# Mutating a minibinder against ribosomal protein uL22

The target was large ribosomal subunit protein uL22 from Alphaproteobacteria.

Target sequence: MSKDKNPRRVADNEAMAKTRMLRTSPQKLNLVAAMIRGKKVEKALTDLTFSKKRIAGDVKKCLQSAIANAENNHNLDVDELVVAEAWVGKNLVMKRGRPRARGRFGKIVKPFSELTITVRQVEEQA

Starting binder sequence: SEEELRDEIMDAIFDNVDEFDDDEQLDFALDFLRYLVENIEEADEDITKFVEYVADMLIQKYMERGNLARAEEALDVYDAFLDKFQ

This is the structural model for those sequences.
């Protein structure tokens, strides 16, 4: 791991991972994303590992990929990473249309979701 | 009948949950969703659509209100539905 050899700002000490084509709705995915947002990655991983939620595994896999990117491709210190962003894909926006179904429940389309997790190395709290 | 009343409540929630704007309406819908999942023995396509849509709307509405605890309850009810009926 090279520190101070070539100090460069790559997305302000960030790394990301993206998982697409998740069969979970954007609402459910966004709830779990919100639960890890802002946490240290160690805490977020622990929470996801012991979660009984069915979607926790997909979120954990994406977070692990972001951590691996931070460590391997950006030489960041895993012990200092936080979940800076956890963004759910745009199918939420397209699904926002008004429900206008008539009769019994009509047609409901379940879009695929996309999860983007950004981790950031944080410095000493101000 | 009891099933007819249940179906009327399902229709009322399904048609209106996106416009619910207070905690009592949301909590009623969550309690009903939990009751439905706990008490049905089979899930046809209509029940499946209801559970999926209402759980998603409750999660969204509770999150918009900053109530992550209730949003998590709605997700857990949905996961219980999946565990019961796969």
């Amino acid at each position: 791991m090279s520190k101070d050899k070539n100090p460069r700002r790559v997305a302000d000490n960030e790394a990301m991972a993206k998982t697409r084509m998740l069969r979970t709705s954007p609402q459910k995915l966004n709830l779990v994303a919100a639960m890890i947002r802002g946490k240290k990655v160690e805490k977020a991983l622990t929470d996801l590992t012991f979660s009984k939620k069915r979607i926790a595994g997909d979120v954990k896999k994406c977070l692990q990929s972001a951590i691996a990117n931070a460590e391997n491709n950006h030489n960041l210190d895993v012990d200092e990473l936080v979940v800076a962003e956890a963004w759910v894909g745009k199918n939420l926006v397209m699904k926002r249309g008004r429900p206008r179904a008539r009769g019994r429940f009509g047609k409901i389309v379940k879009p695929f979701s996309e999860l983007t997790i950004t981790v950031r190395q944080v410095e000493e709290q101000a | 009948s009891e099933e007819e009343l249940r179906d009327e409540i399902m229709d009322a929630i399904f048609d209106n949950v996106d416009e619910f704007d207070d905690d009592e309406q949301l909590d009623f819908a969550l309690d009903f969703l939990r009751y439905l999942v706990e008490n049905i023995e089979e899930a046809d396509e209509d029940i499946t659509k209801f559970v999926e849509y209402v759980a998603d709307m409750l999660i969204q509405k509770y999150m918009e209100r900053g109530n992550l605890a209730r949003a998590e309850e709605a997700l857990d009810v949905y996961d219980a539905f999946l565990d019961k009926f796969q």

All structures and effects on binding described here were computed, and none has been tested by experiment.

1. The first mutation to the starting design, our initial reference, was K49Y. On binder helix 3, K49 hydrogen-bonded to the backbone of target G106 and lay against I108. The predicted outcome for binding was essentially no change. The tyrosine touched target F105, K107 and I108, so its broader surface may have made up for the lost hydrogen bond. The mutation was not kept.

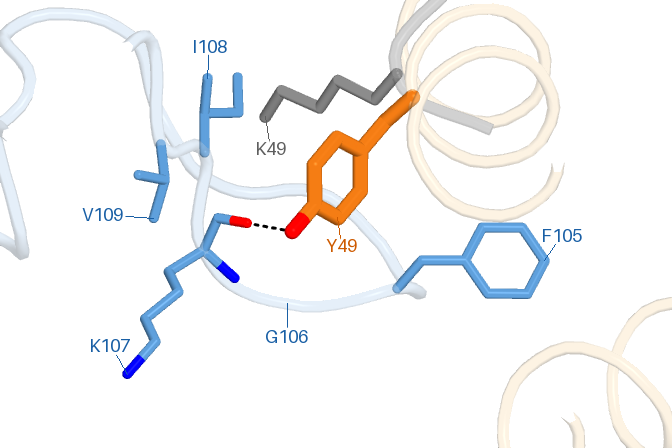
K49Y, with the old side chain in gray, the new one in orange, and target residues including F105, K107 and I108 in blue. Throughout, dashed lines are the polar contacts of just the one model drawn; the discussion ignores those that don't recur across predictions.

2. E72I, on helix 4, replaced a glutamate that touched target M35 and formed a salt bridge with K53. Set against the reference, this mutant was a weaker predicted binder and was dropped. The isoleucine met target L31 and M35, and binder L68 also reached L31. The added hydrophobic contact apparently did not compensate for depriving target K53 of a polar partner.

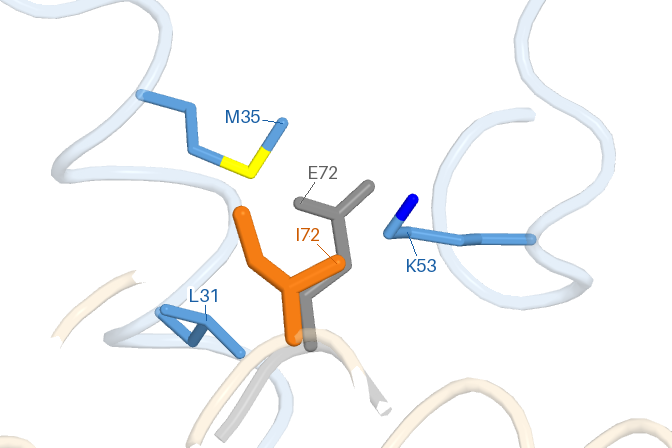
E72I beside target L31, M35 and K53.

3. M63I changed a helix 3 methionine that rested on target N30 and L31. For this mutant, predicted binding was lower, so the methionine stayed. The isoleucine touched only L31. A shorter, branched side chain may have fitted this surface less well than a flexible one.

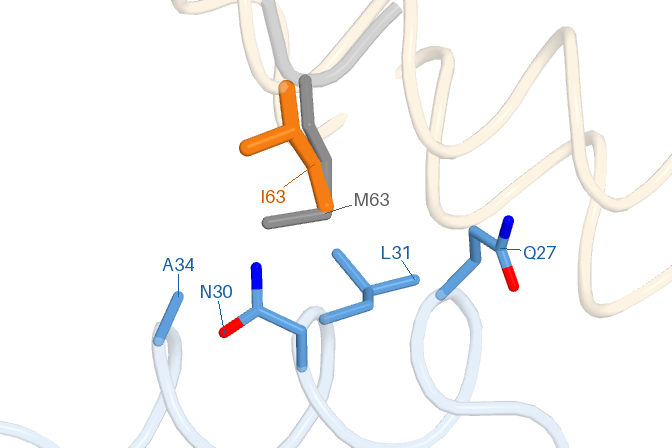
M63I with target Q27, N30, L31 and A34.

4. On helix 1, M10E replaced a methionine that sat against target F105. The computed outcome was no real change, and the reference stood. The glutamate gave up that contact and formed a salt bridge with target R104, plausibly an even trade of hydrophobic packing for charge pairing.

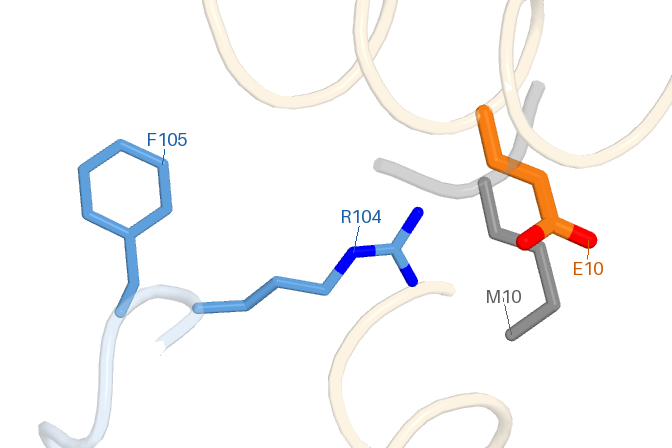
M10E next to target R104 and F105.

5. K49Y/E52Q/M63Y altered three helix 3 residues. In the reference, K49 contacted target G106 and I108, E52 paired with target K110, and M63 touched target N30 and L31. The mutant was predicted to be a weaker binder and was set aside. It could not be placed reliably on the target, so its contacts were unknown. Since K49Y alone had been neutral, suspicion fell on the lost charge at 52 or the ring at 63, though neither was isolated.

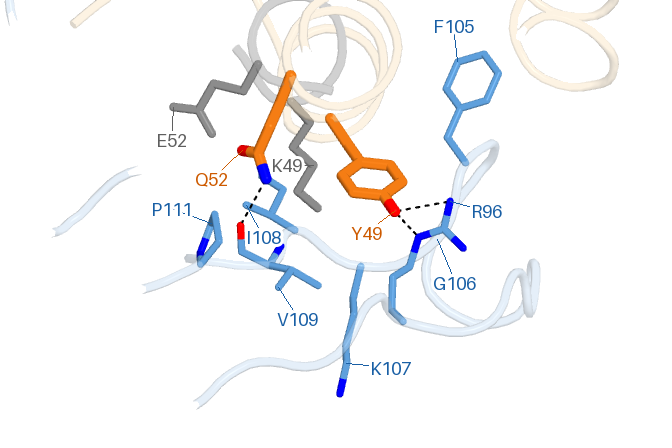
K49Y/E52Q from the triple mutant, with target residues including R96, F105, I108 and P111.

6. D56E lengthened a helix 3 aspartate that hydrogen-bonded to target S25, touched Q27 and formed a salt bridge with K28. Predicted binding was far lower, and the aspartate was retained. No dependable bound structure emerged. Because the charge was unchanged, the likely problem was geometry: one extra methylene could have moved the carboxylate from the spot where it served both S25 and K28.

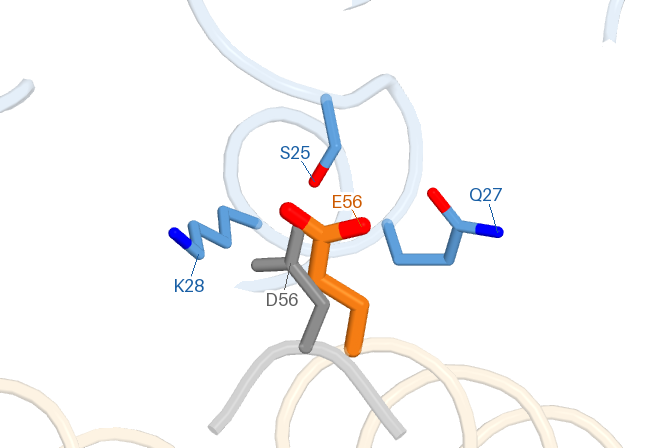
D56E among target S25, Q27 and K28.

7. Next door, A55S added a hydroxyl to an alanine that had no consistent contact with the target. The predicted outcome was an improvement, and this mutant became the reference. The serine hydrogen-bonded to target K28. It probably helped by giving that lysine another polar partner beside binder D56 while adding very little bulk.

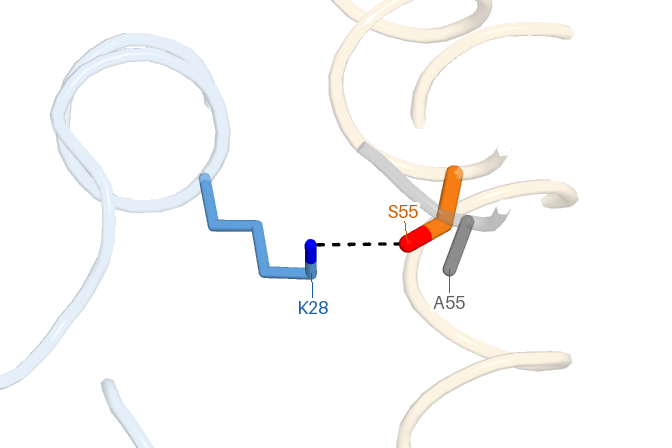
A55S beside target K28.

8. D7N/D15Y/S55F involved helices 1 and 3. Binder D7 had formed a salt bridge with target R104, D15 had grazed target R98, and S55 had bonded to target K28. Against the reference, this was a far weaker predicted binder, and it was discarded. Its position on the target was uncertain. A phenyl ring at 55 would remove the hydrogen bond and might crowd K28, while asparagine at 7 would remove a charge pair, but the effects could not be separated.

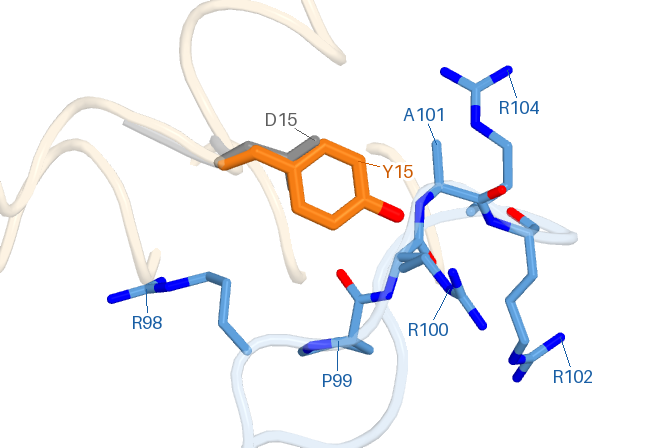
D15Y, with the mutant laid onto the earlier design's pose, near target residues including R98, R100 and R104.

9. E72S returned to the helix 4 glutamate that touched target M35 and paired with K53. For this mutant, predicted binding was higher, and E72S joined A55S in the reference. The serine hydrogen-bonded to target K53, so a salt bridge was not required here. Taken with E72I, this suggested that the site preferred a small polar partner for the lysine, perhaps because binder D76 already supplied a negative charge.

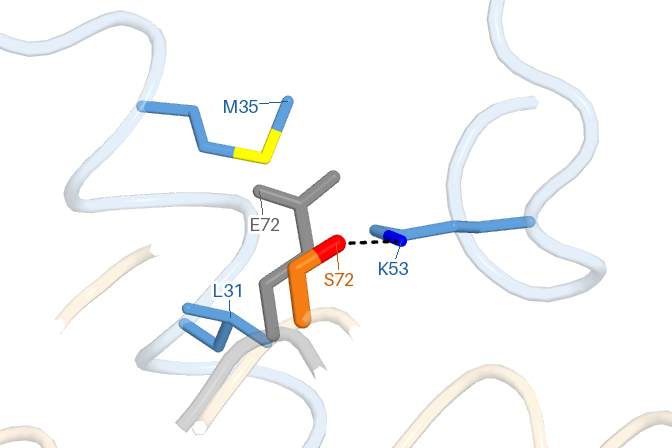
E72S with target L31, M35 and K53.

10. M57Y changed a helix 3 methionine that made no lasting contact with the target. The outcome for modelled binding was no appreciable change, and the mutation was left behind. The tyrosine did not engage the target either. Elsewhere, binder F14 and D18 picked up contacts with target R96, while binder Q60 lost its hydrogen bond to target Q27. Those indirect shifts may have cancelled out.

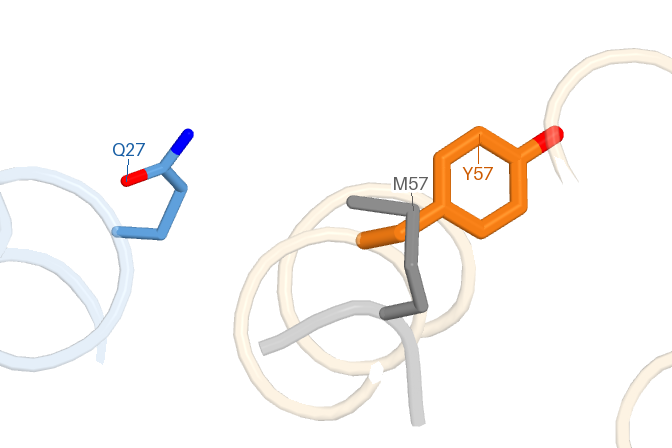
M57Y shown with target Q27.

11. F14L/E52A/Y78Q spanned helices 1, 3 and 4. Binder F14 had lain against target F105 and I108. Binder E52 had paired with target K110 and bonded through its backbone to target K28, which binder Y78 also touched. The mutant was predicted to bind far more weakly than the reference and was dropped. With no trustworthy complex to inspect, I can only infer that removing two aromatic rings and a charge stripped away too much support at once.

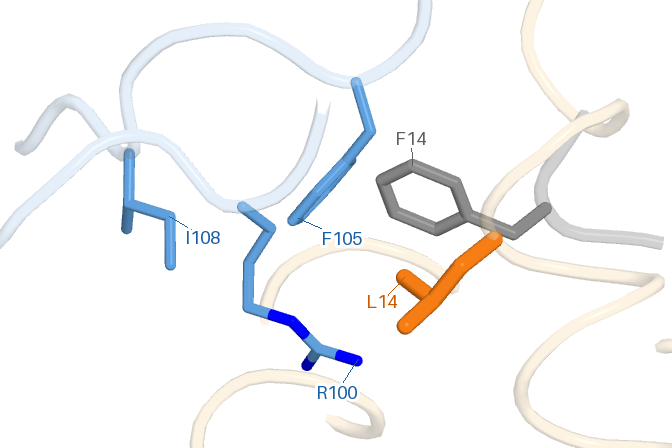
F14L from the triple mutant, with target R100, F105 and I108.

12. Y53L replaced a helix 3 tyrosine that only brushed target I108. Predicted binding was steady, and the tyrosine stayed. The leucine settled against I108, a reasonable pairing of aliphatic side chains, but the fuller contact brought no evident advantage. This position seemed able to accept either residue.

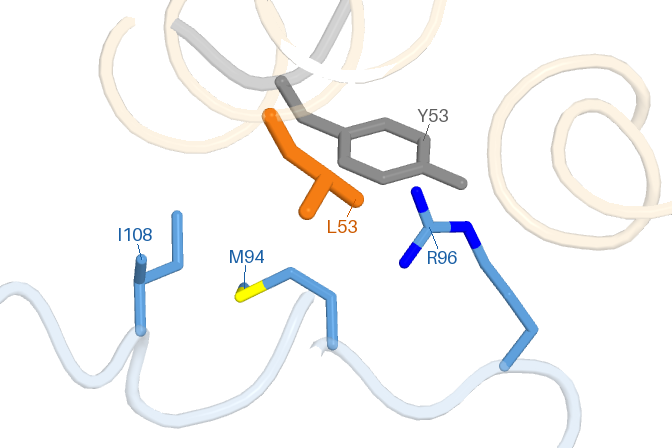
Y53L near target M94, R96 and I108.

13. K49Q/A71G/L82P changed helix 3, helix 4 and the loop after it. In the reference, K49 touched target F105 and I108, A71 touched target L31, and L82 touched target R54. The predicted outcome was an improvement, and all three mutations entered the reference. The glutamine lay along target K107 and I108 and hydrogen-bonded to the I108 backbone. The glycine hardly reached target L31, and the proline had no regular partner. Meanwhile, binder L68 met target L31, the backbone of binder D79 bonded to target R54, and binder M63 lost touch with target N30. The new hydrogen bonds or a resettling of helix 4 could have explained the gain, but no single mutation could be credited.

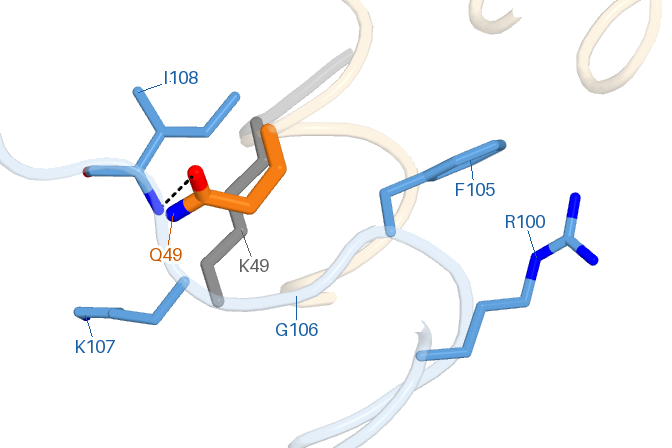
K49Q from the triple mutant, with target residues including F105, K107 and I108.

14. E8A/F14Y/D15E fell entirely on helix 1. E8 had no stable target contact, F14 lay against target F105 and I108, and D15 now paired with target R100. Set against the reference, this was a roughly equivalent predicted binder and was not adopted. The tyrosine touched target F105 and hydrogen-bonded to its backbone, while A8 and E15 had no consistent partners. Binder Q49 gained contact with F105, but binder D7 lost part of its hold on target R104, and binder Y53 left target I108. Gains and losses appeared to balance.

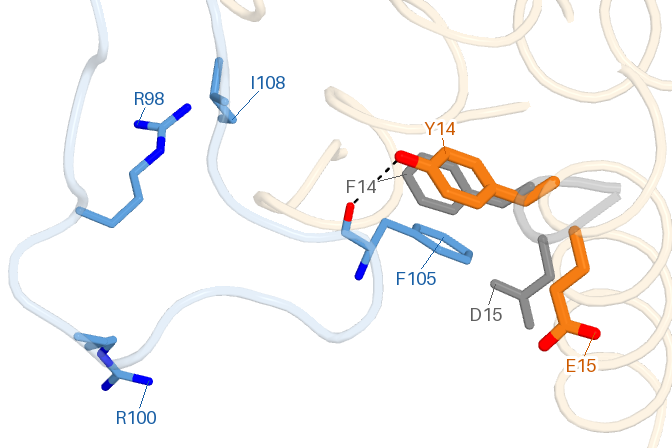
F14Y/D15E with target R98, R100, F105 and I108.

15. D22S removed a charge from a binder loop that did not engage the target at this position. Expected binding held steady, and the reference was unchanged. The serine found no partner either, so the position was probably too far from the interface to matter.

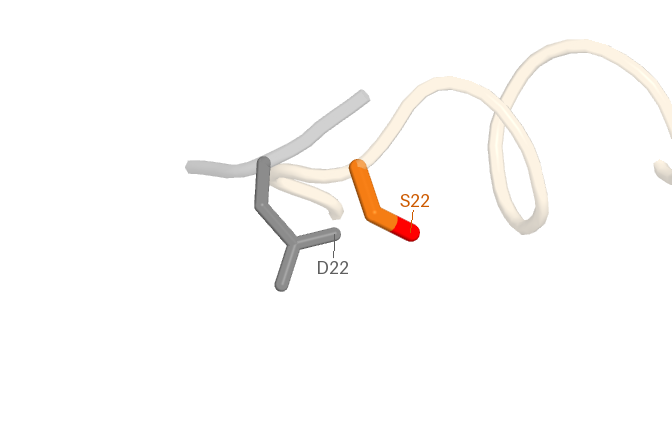
D22S, with no target residue close enough to be drawn.

16. E8N/D56K/Q60M combined a helix 1 mutation with two on helix 3. E8 had no regular target partner, D56 engaged target S25, Q27 and K28, and Q60 hydrogen-bonded to target Q27. The predicted outcome was a large decline, and the mutant was rejected. Its binding arrangement could not be established. Lysine at 56 would put a positive charge next to target K28, which, given D56E, made it a plausible cause, although losing the glutamine's hydrogen bond may have contributed.

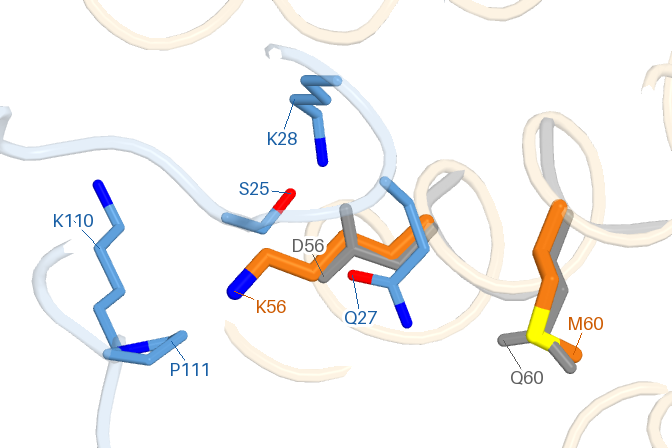
D56K/Q60M, with the mutant laid onto the earlier design's pose, near target residues including S25, Q27 and K28.

The best design overall was mutant 13, carrying K49Q/A55S/A71G/E72S/L82P. It was predicted to bind far better than the starting design, and its interface was modelled with confidence.

Final binder sequence: SEEELRDEIMDAIFDNVDEFDDDEQLDFALDFLRYLVENIEEADEDITQFVEYVSDMLIQKYMERGNLARGSEALDVYDAFPDKFQ

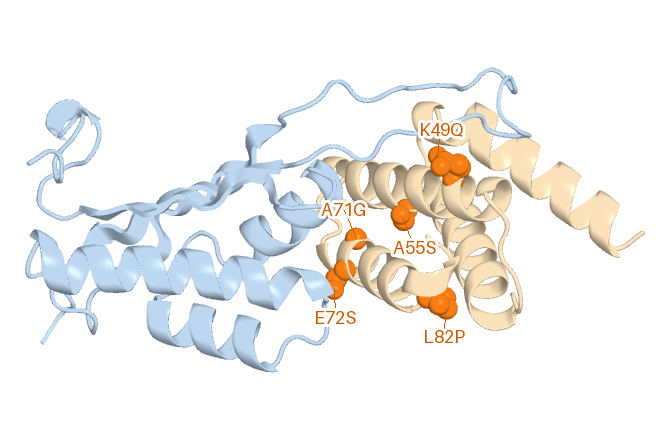
The final complex, with the target in pale blue, the binder in pale orange, and side chains that differ from the start as orange spheres.

So what did this target want? The predictions favored an acidic binder with precisely sized polar groups facing the target's lysines and arginines. Around target S25, Q27 and K28, that meant aspartate at binder position 56 and serine at 55, supported by I59, Q60 and Y78. At target K53, they favored serine at 72 beside binder D76, while binder D79 and D83 met target R54.

Hydrophobic contacts filled out the modelled interface. Binder M63, L68 and L75 covered target L31, and binder M10, F14 and F50 gathered around target F105. Nearby, binder D7 and D11 paired with target R104, and binder Q49 bonded to the backbone of target I108. Binder positions 10, 22, 49, 53 and 57 each tolerated the single mutation tried there.

The predictions argued against lengthening D56, against isoleucine at 63 or 72, and against combinations that disturbed the partners of target K28. They favored small hydrogen-bonding side chains beside target K28 and K53, where fit seemed to matter as much as charge.